Researcher: The target is a DUF6438 domain-containing protein from Cytophagia: MKKASIILMVLFFGCKAAQVNTEDARVVYMKKTPCMGTCPNYDISIFSNGNVVLNAREHVGMEGTFNAKLTDDQFASLMEAFESNDFFSYRDSYKSNKTDLPTTTISFKQDGEEKTIVDYDGAPQSLKDLEQKVDDLLELLDWKPVK

The starting antibody Fv, numbered sequentially along each chain, is: VH: QVQLQQSGAELVKPGASVKLSCKASGYNVDYYEMYWVKQRPGQGLEWIGEIFFGNGGTNFNEKFKSKATLTVDKSSSTAYMQLSSLTSEDSAVYYCTRLGNSGYWGQGTLVTVSA VL: DIQMTQSPASLSVSVGETVTITCRASENISEVLAWYQQKQGKSPQLLVYAADILADGVPSRFSGSGSGTQYSLKINSLQSEDFGSYYCQHDLFDTVTFGGGTKLEIK

Modeller: All structures and changes in binding here are computed predictions, not laboratory measurements.

Researcher: What does light-chain E31K, in CDR-L1, do?

Modeller: The modelled interaction gets much weaker, so the starting design stays. The glutamate forms a salt bridge with target K31 and rests against target T33. Lysine would put two positive charges together, a plausible cause, but the variant cannot be placed reliably on the target.

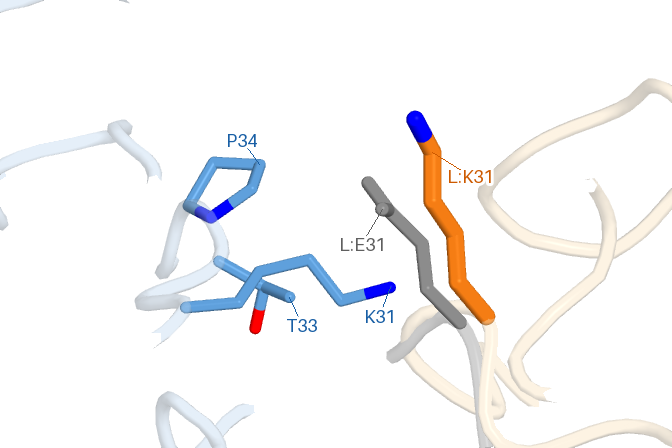
Light-chain E31K with target K31, T33 and P34, showing the old side chain in gray, the new in orange and target residues in blue. Each close-up shows one of several predicted models, with close polar atoms joined by dashes; the text counts only contacts that most of the models share.

Researcher: And heavy-chain E33N, in CDR-H1?

Modeller: It strengthens the modelled interaction and is carried forward. The glutamate pairs with target R91 but also presses against the negatively charged target D92. Neutral asparagine hydrogen-bonds to R91 instead. Relief from charge repulsion probably outweighs the lost salt bridge.

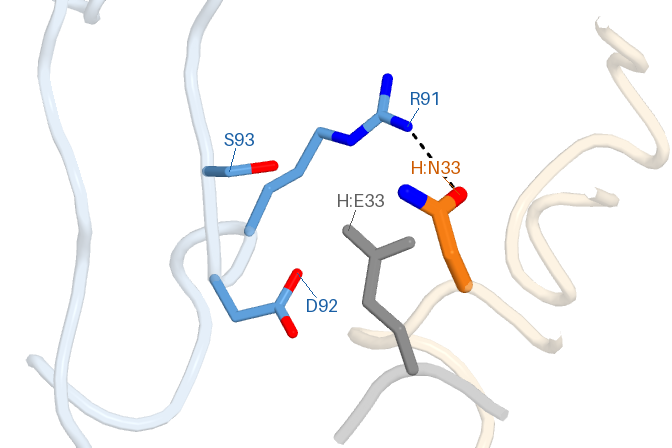
Heavy-chain E33N with target R91, D92 and S93.

Researcher: How does light-chain L92H, in CDR-L3, compare with the best design so far?

Modeller: Its modelled interaction is far weaker, so leucine stays. Leucine lies against target Y120, whereas histidine only grazes target K95 and S96. Neighbouring light-chain F93 loses its contact with Y120 too. The more polar side chain seems to undo a hydrophobic patch around that ring.

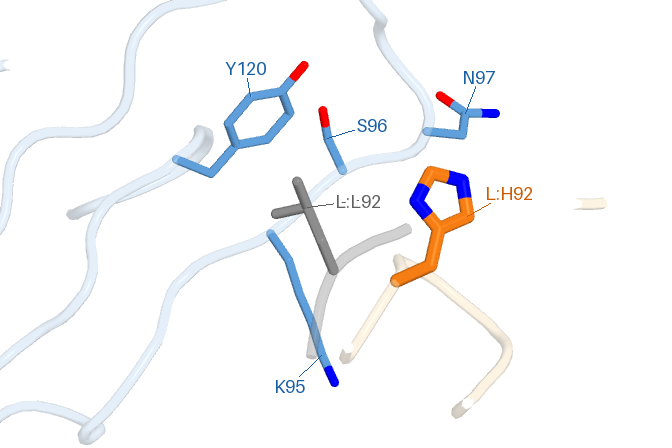
Light-chain L92H with target K95, S96, N97 and Y120.

Researcher: What about light-chain E31N?

Modeller: The modelled interaction weakens sharply, and the mutation is dropped. Asparagine still touches target T33 but loses the salt bridge to target K31. Elsewhere, heavy-chain N101 stops packing against target T116. This suggests that removing the negative charge is costly even without reversing it.

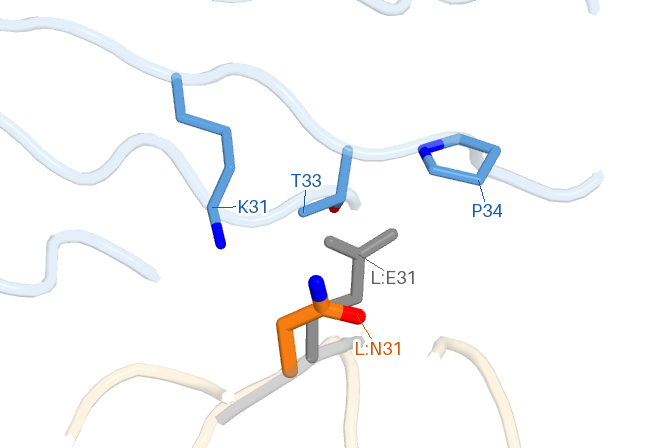
Light-chain E31N with target K31, T33 and P34.

Researcher: And light-chain E31L?

Modeller: Again the modelled interaction is much weaker, and glutamate remains. No dependable arrangement of the complex emerges, so leucine's contacts are unknown. Positive, neutral polar and hydrophobic replacements all lack the ability to form a salt bridge with target K31, which is the simplest shared explanation.

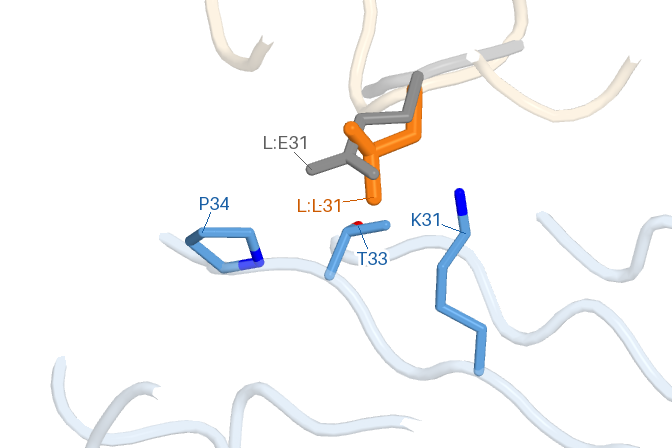
Light-chain E31L, overlaid on the earlier design's pose, with target K31, T33 and P34.

Researcher: What happens with light-chain F93L, in CDR-L3?

Modeller: The modelled interaction is essentially unchanged, and phenylalanine is retained. Its ring contacts target N97, T99 and Y120. Leucine keeps the first two, loses Y120 and adds a hydrogen bond between its backbone and that of target S96. The gain and loss may offset each other.

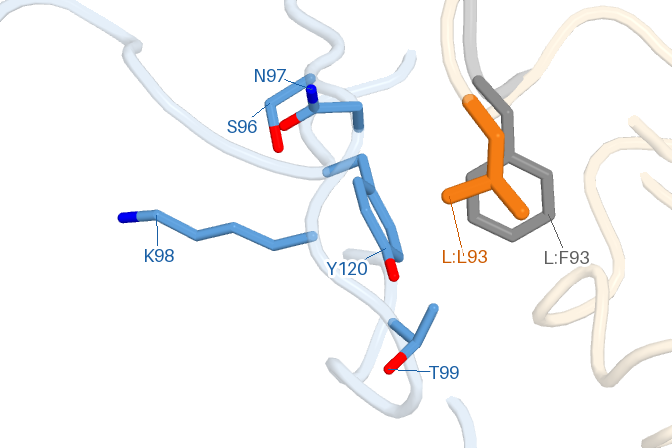
Light-chain F93L with target S96, N97, K98, T99 and Y120.

Researcher: The next step is heavy-chain Y31S, in CDR-H1. How does it fare?

Modeller: The modelled interaction holds about level, so the mutation is not adopted. In the best design so far, this tyrosine sits against target S89, and serine does the same. That contact apparently does not need a large ring.

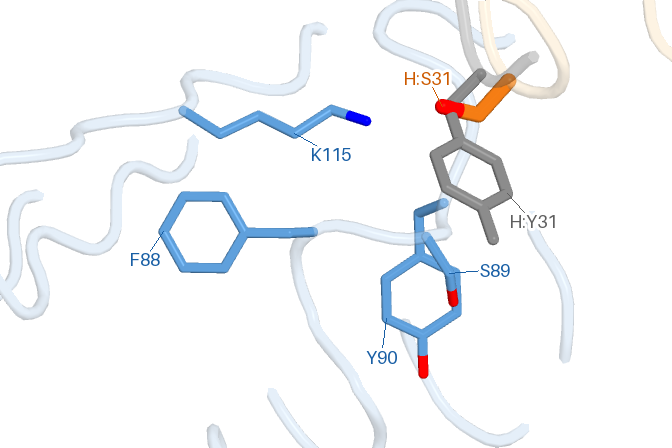
Heavy-chain Y31S with target F88, S89, Y90 and K115.

Researcher: What does light-chain Y49Q do, in the framework?

Modeller: The modelled interaction gets stronger, and this mutation joins heavy-chain E33N. Tyrosine rests on target T116, while glutamine only brushes it. Elsewhere, the backbone of heavy-chain N28 gains a hydrogen bond to target E113, and heavy-chain Y31 moves from target S89 to F88 and E113. Heavy-chain Y32 leaves target D92, and light-chain S30 loses a backbone hydrogen bond to target T103. Removing the ring may let the antibody settle differently, since glutamine itself adds little contact.

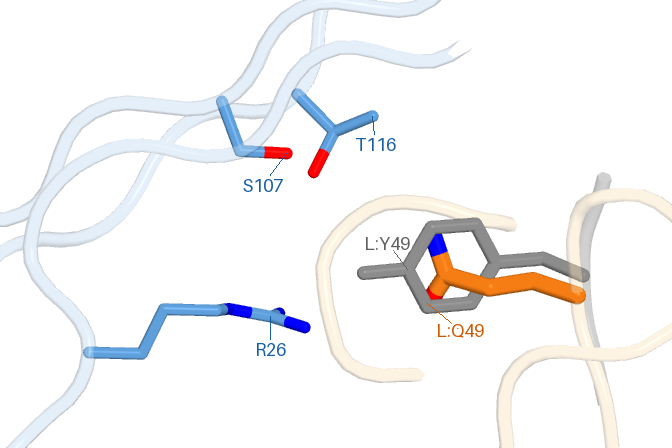
Light-chain Y49Q with target R26, S107 and T116.

Researcher: And light-chain D52N, in CDR-L2?

Modeller: That greatly weakens the modelled interaction, so aspartate stays. It forms a salt bridge with target K31, whereas the similarly sized asparagine makes no consistent target contact. The target lysine appears to need both of its acidic partners, light-chain E31 and D52.

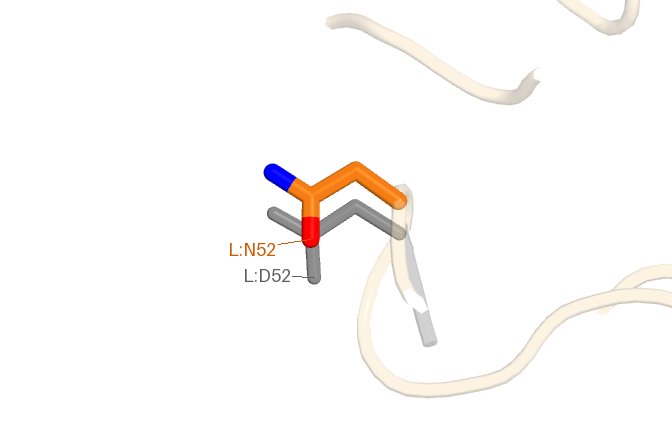
Light-chain D52N, with the old binder overlaid on the new pose and no target residue near enough to draw.

Researcher: What comes of heavy-chain Y31M?

Modeller: A much weaker modelled interaction, and tyrosine is kept. It now lies against target F88 and E113, with its backbone hydrogen-bonded to target K115. Methionine merely skims target F88, S89, Y90, D92 and K115. Heavy-chain N28 also loses its bond to E113, and heavy-chain Y32 loses its packing and hydrogen bond with target E114.

Serine's earlier tolerance means the ring is not always required. It may matter more in the arrangement that follows light-chain Y49Q, or methionine may simply fit poorly here.

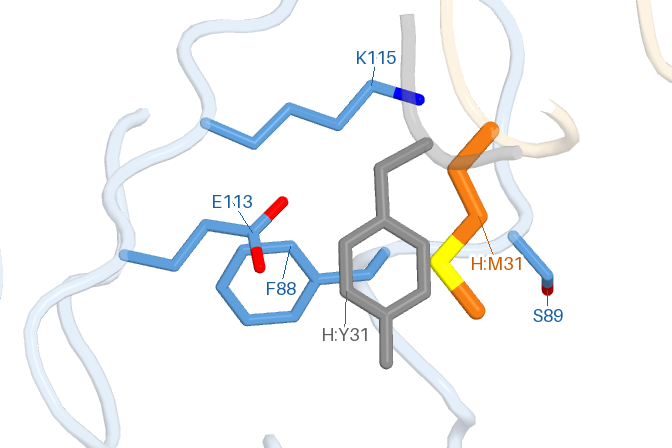
Heavy-chain Y31M with target F88, S89, E113 and K115.

Researcher: How about heavy-chain Y32L, next door?

Modeller: The modelled interaction becomes far weaker, and the mutation is discarded. Tyrosine hydrogen-bonds to target E113 and the backbone of target E114, and lies along target E114 and K115. Leucine contacts target D92 instead. A new hydrogen bond from light-chain S30 to the backbone of target L101 does not make up the difference. Tyrosine's reach and hydroxyl group probably suit this polar strand.

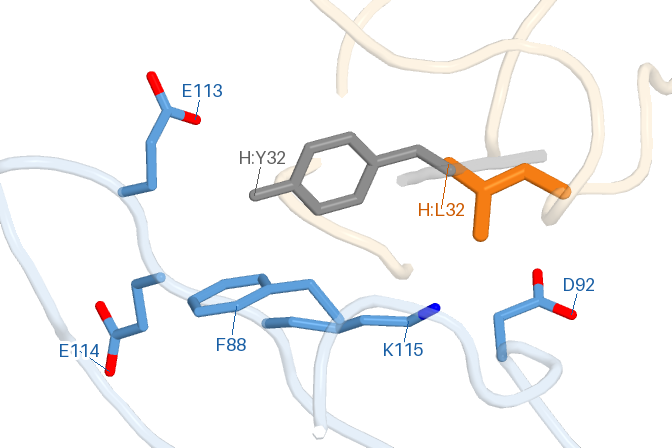
Heavy-chain Y32L with target F88, D92, E113, E114 and K115.

Researcher: What does heavy-chain N33Y give?

Modeller: It makes the modelled interaction much weaker, so asparagine remains. At this stage asparagine touches target D92 and hydrogen-bonds to it through its own backbone. Tyrosine bonds to target R91 instead. Heavy-chain N28 and Y31 lose contacts with target E113, Y31 picks up target S89, and heavy-chain Y32 stops packing against target E114. The bulkier residue seems to displace the loop.

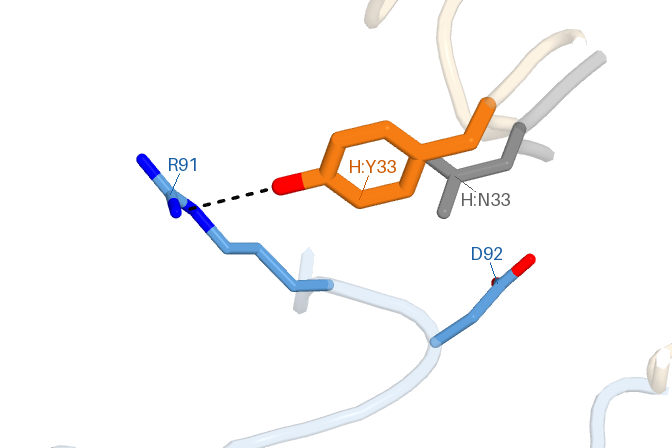
Heavy-chain N33Y with target R91 and D92.

Researcher: And light-chain I53L, in CDR-L2?

Modeller: The modelled interaction strengthens, making this the best design so far. Isoleucine contacts target Y29, while leucine reaches both Y29 and target R26. Heavy-chain Y32 gains packing against target E113, although heavy-chain N28 loses its bond there. Branching farther from the backbone may fit this surface better at the same side-chain size.

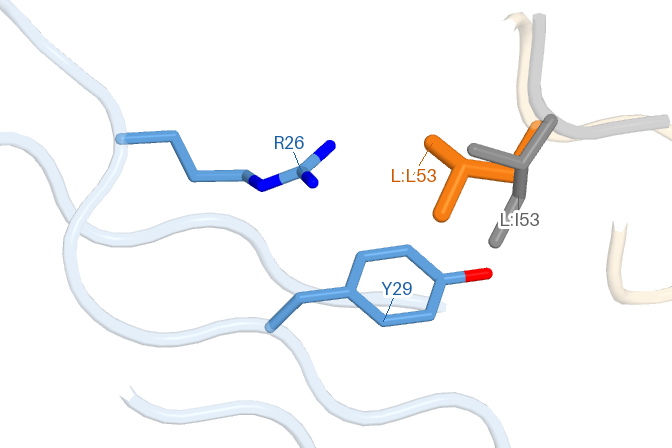
Light-chain I53L with target R26 and Y29.

Researcher: What about heavy-chain N55Q, in CDR-H2?

Modeller: There is no appreciable change in the modelled interaction, and asparagine stays. It makes only glancing contact with target R91, and glutamine finds no lasting partner. The position probably contributes little with either residue.

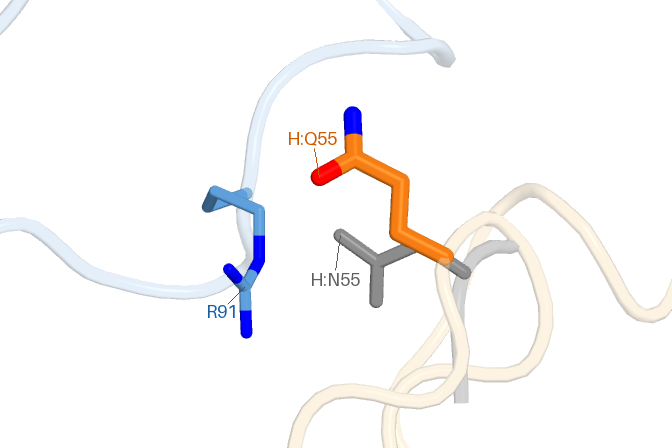
Heavy-chain N55Q with target R91.

Researcher: How does heavy-chain N101L, in CDR-H3, fare?

Modeller: The modelled interaction gets much weaker, so it is not carried forward. Asparagine hydrogen-bonds to target D92 and the backbone of target T116, and also rests against T116. Leucine touches target E114 and T116 but makes neither bond. Heavy-chain Y31 trades its contacts with target F88, E113 and K115 for S89. Heavy-chain Y32 gains contact with D92, and light-chain D56 forms a salt bridge with target K109, without offsetting the loss. The amide likely helps hold the heavy chain in position.

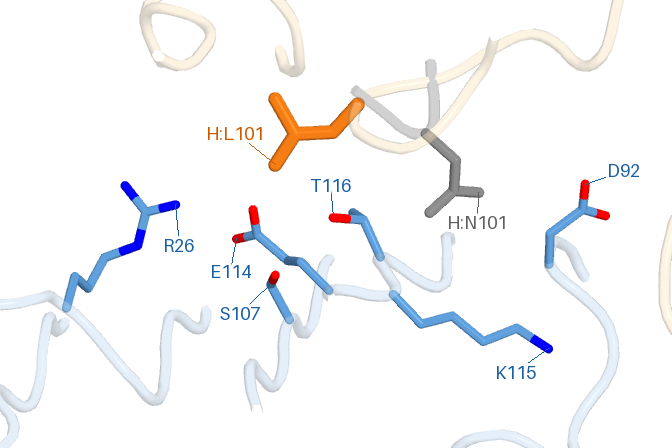
Heavy-chain N101L with target R26, D92, S107, E114, K115 and T116.

Researcher: Which design is best overall?

Modeller: The one combining heavy-chain E33N with light-chain Y49Q+I53L. Its modelled interaction is far stronger than the starting design's, and its interface is predicted with confidence. Its sequence is: VH: QVQLQQSGAELVKPGASVKLSCKASGYNVDYYNMYWVKQRPGQGLEWIGEIFFGNGGTNFNEKFKSKATLTVDKSSSTAYMQLSSLTSEDSAVYYCTRLGNSGYWGQGTLVTVSA VL: DIQMTQSPASLSVSVGETVTITCRASENISEVLAWYQQKQGKSPQLLVQAADLLADGVPSRFSGSGSGTQYSLKINSLQSEDFGSYYCQHDLFDTVTFGGGTKLEIK

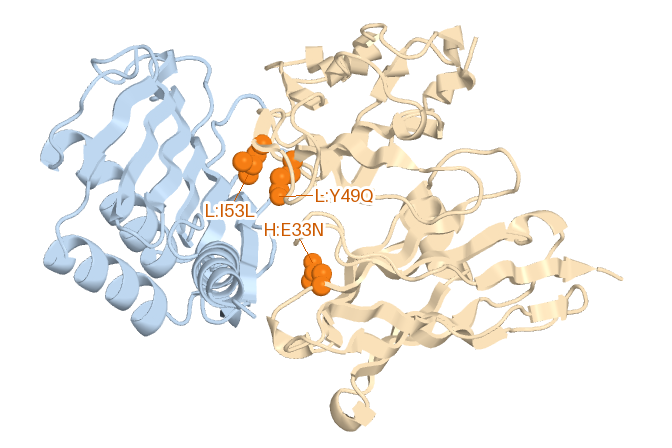
The final complex, with the target in pale blue, the binder in pale orange and the side chains changed from the start as orange spheres.

Researcher: So what does this target want from a binder?

Modeller: On the light chain, the predictions favor acidic E31 and D52 around target K31, leucine at 92 against target Y120, and leucine at 53 against target R26 and Y29. They prefer glutamine to tyrosine at 49. Light-chain S30, V32 and D91 also make contacts, D91 through a salt bridge to target K95, but no mutation tests them.

On the heavy chain, they favor tyrosines at 31 and 32 along target E113 to K115, compact neutral asparagine at 33 beside target D92, and hydrogen-bonding asparagine at 101 between target D92 and T116. There is some latitude for leucine at light-chain 93 and glutamine at heavy-chain 55, while serine at heavy-chain 31 is tested, and tolerated, only before light-chain Y49Q.

The predictions argue against removing either charge beside target K31, placing an acid or a bulky ring at heavy-chain 33, or putting histidine at light-chain 92. They also disfavor methionine at heavy-chain 31, and leucine in place of the hydrogen-bonding side chains at heavy-chain 32 and 101.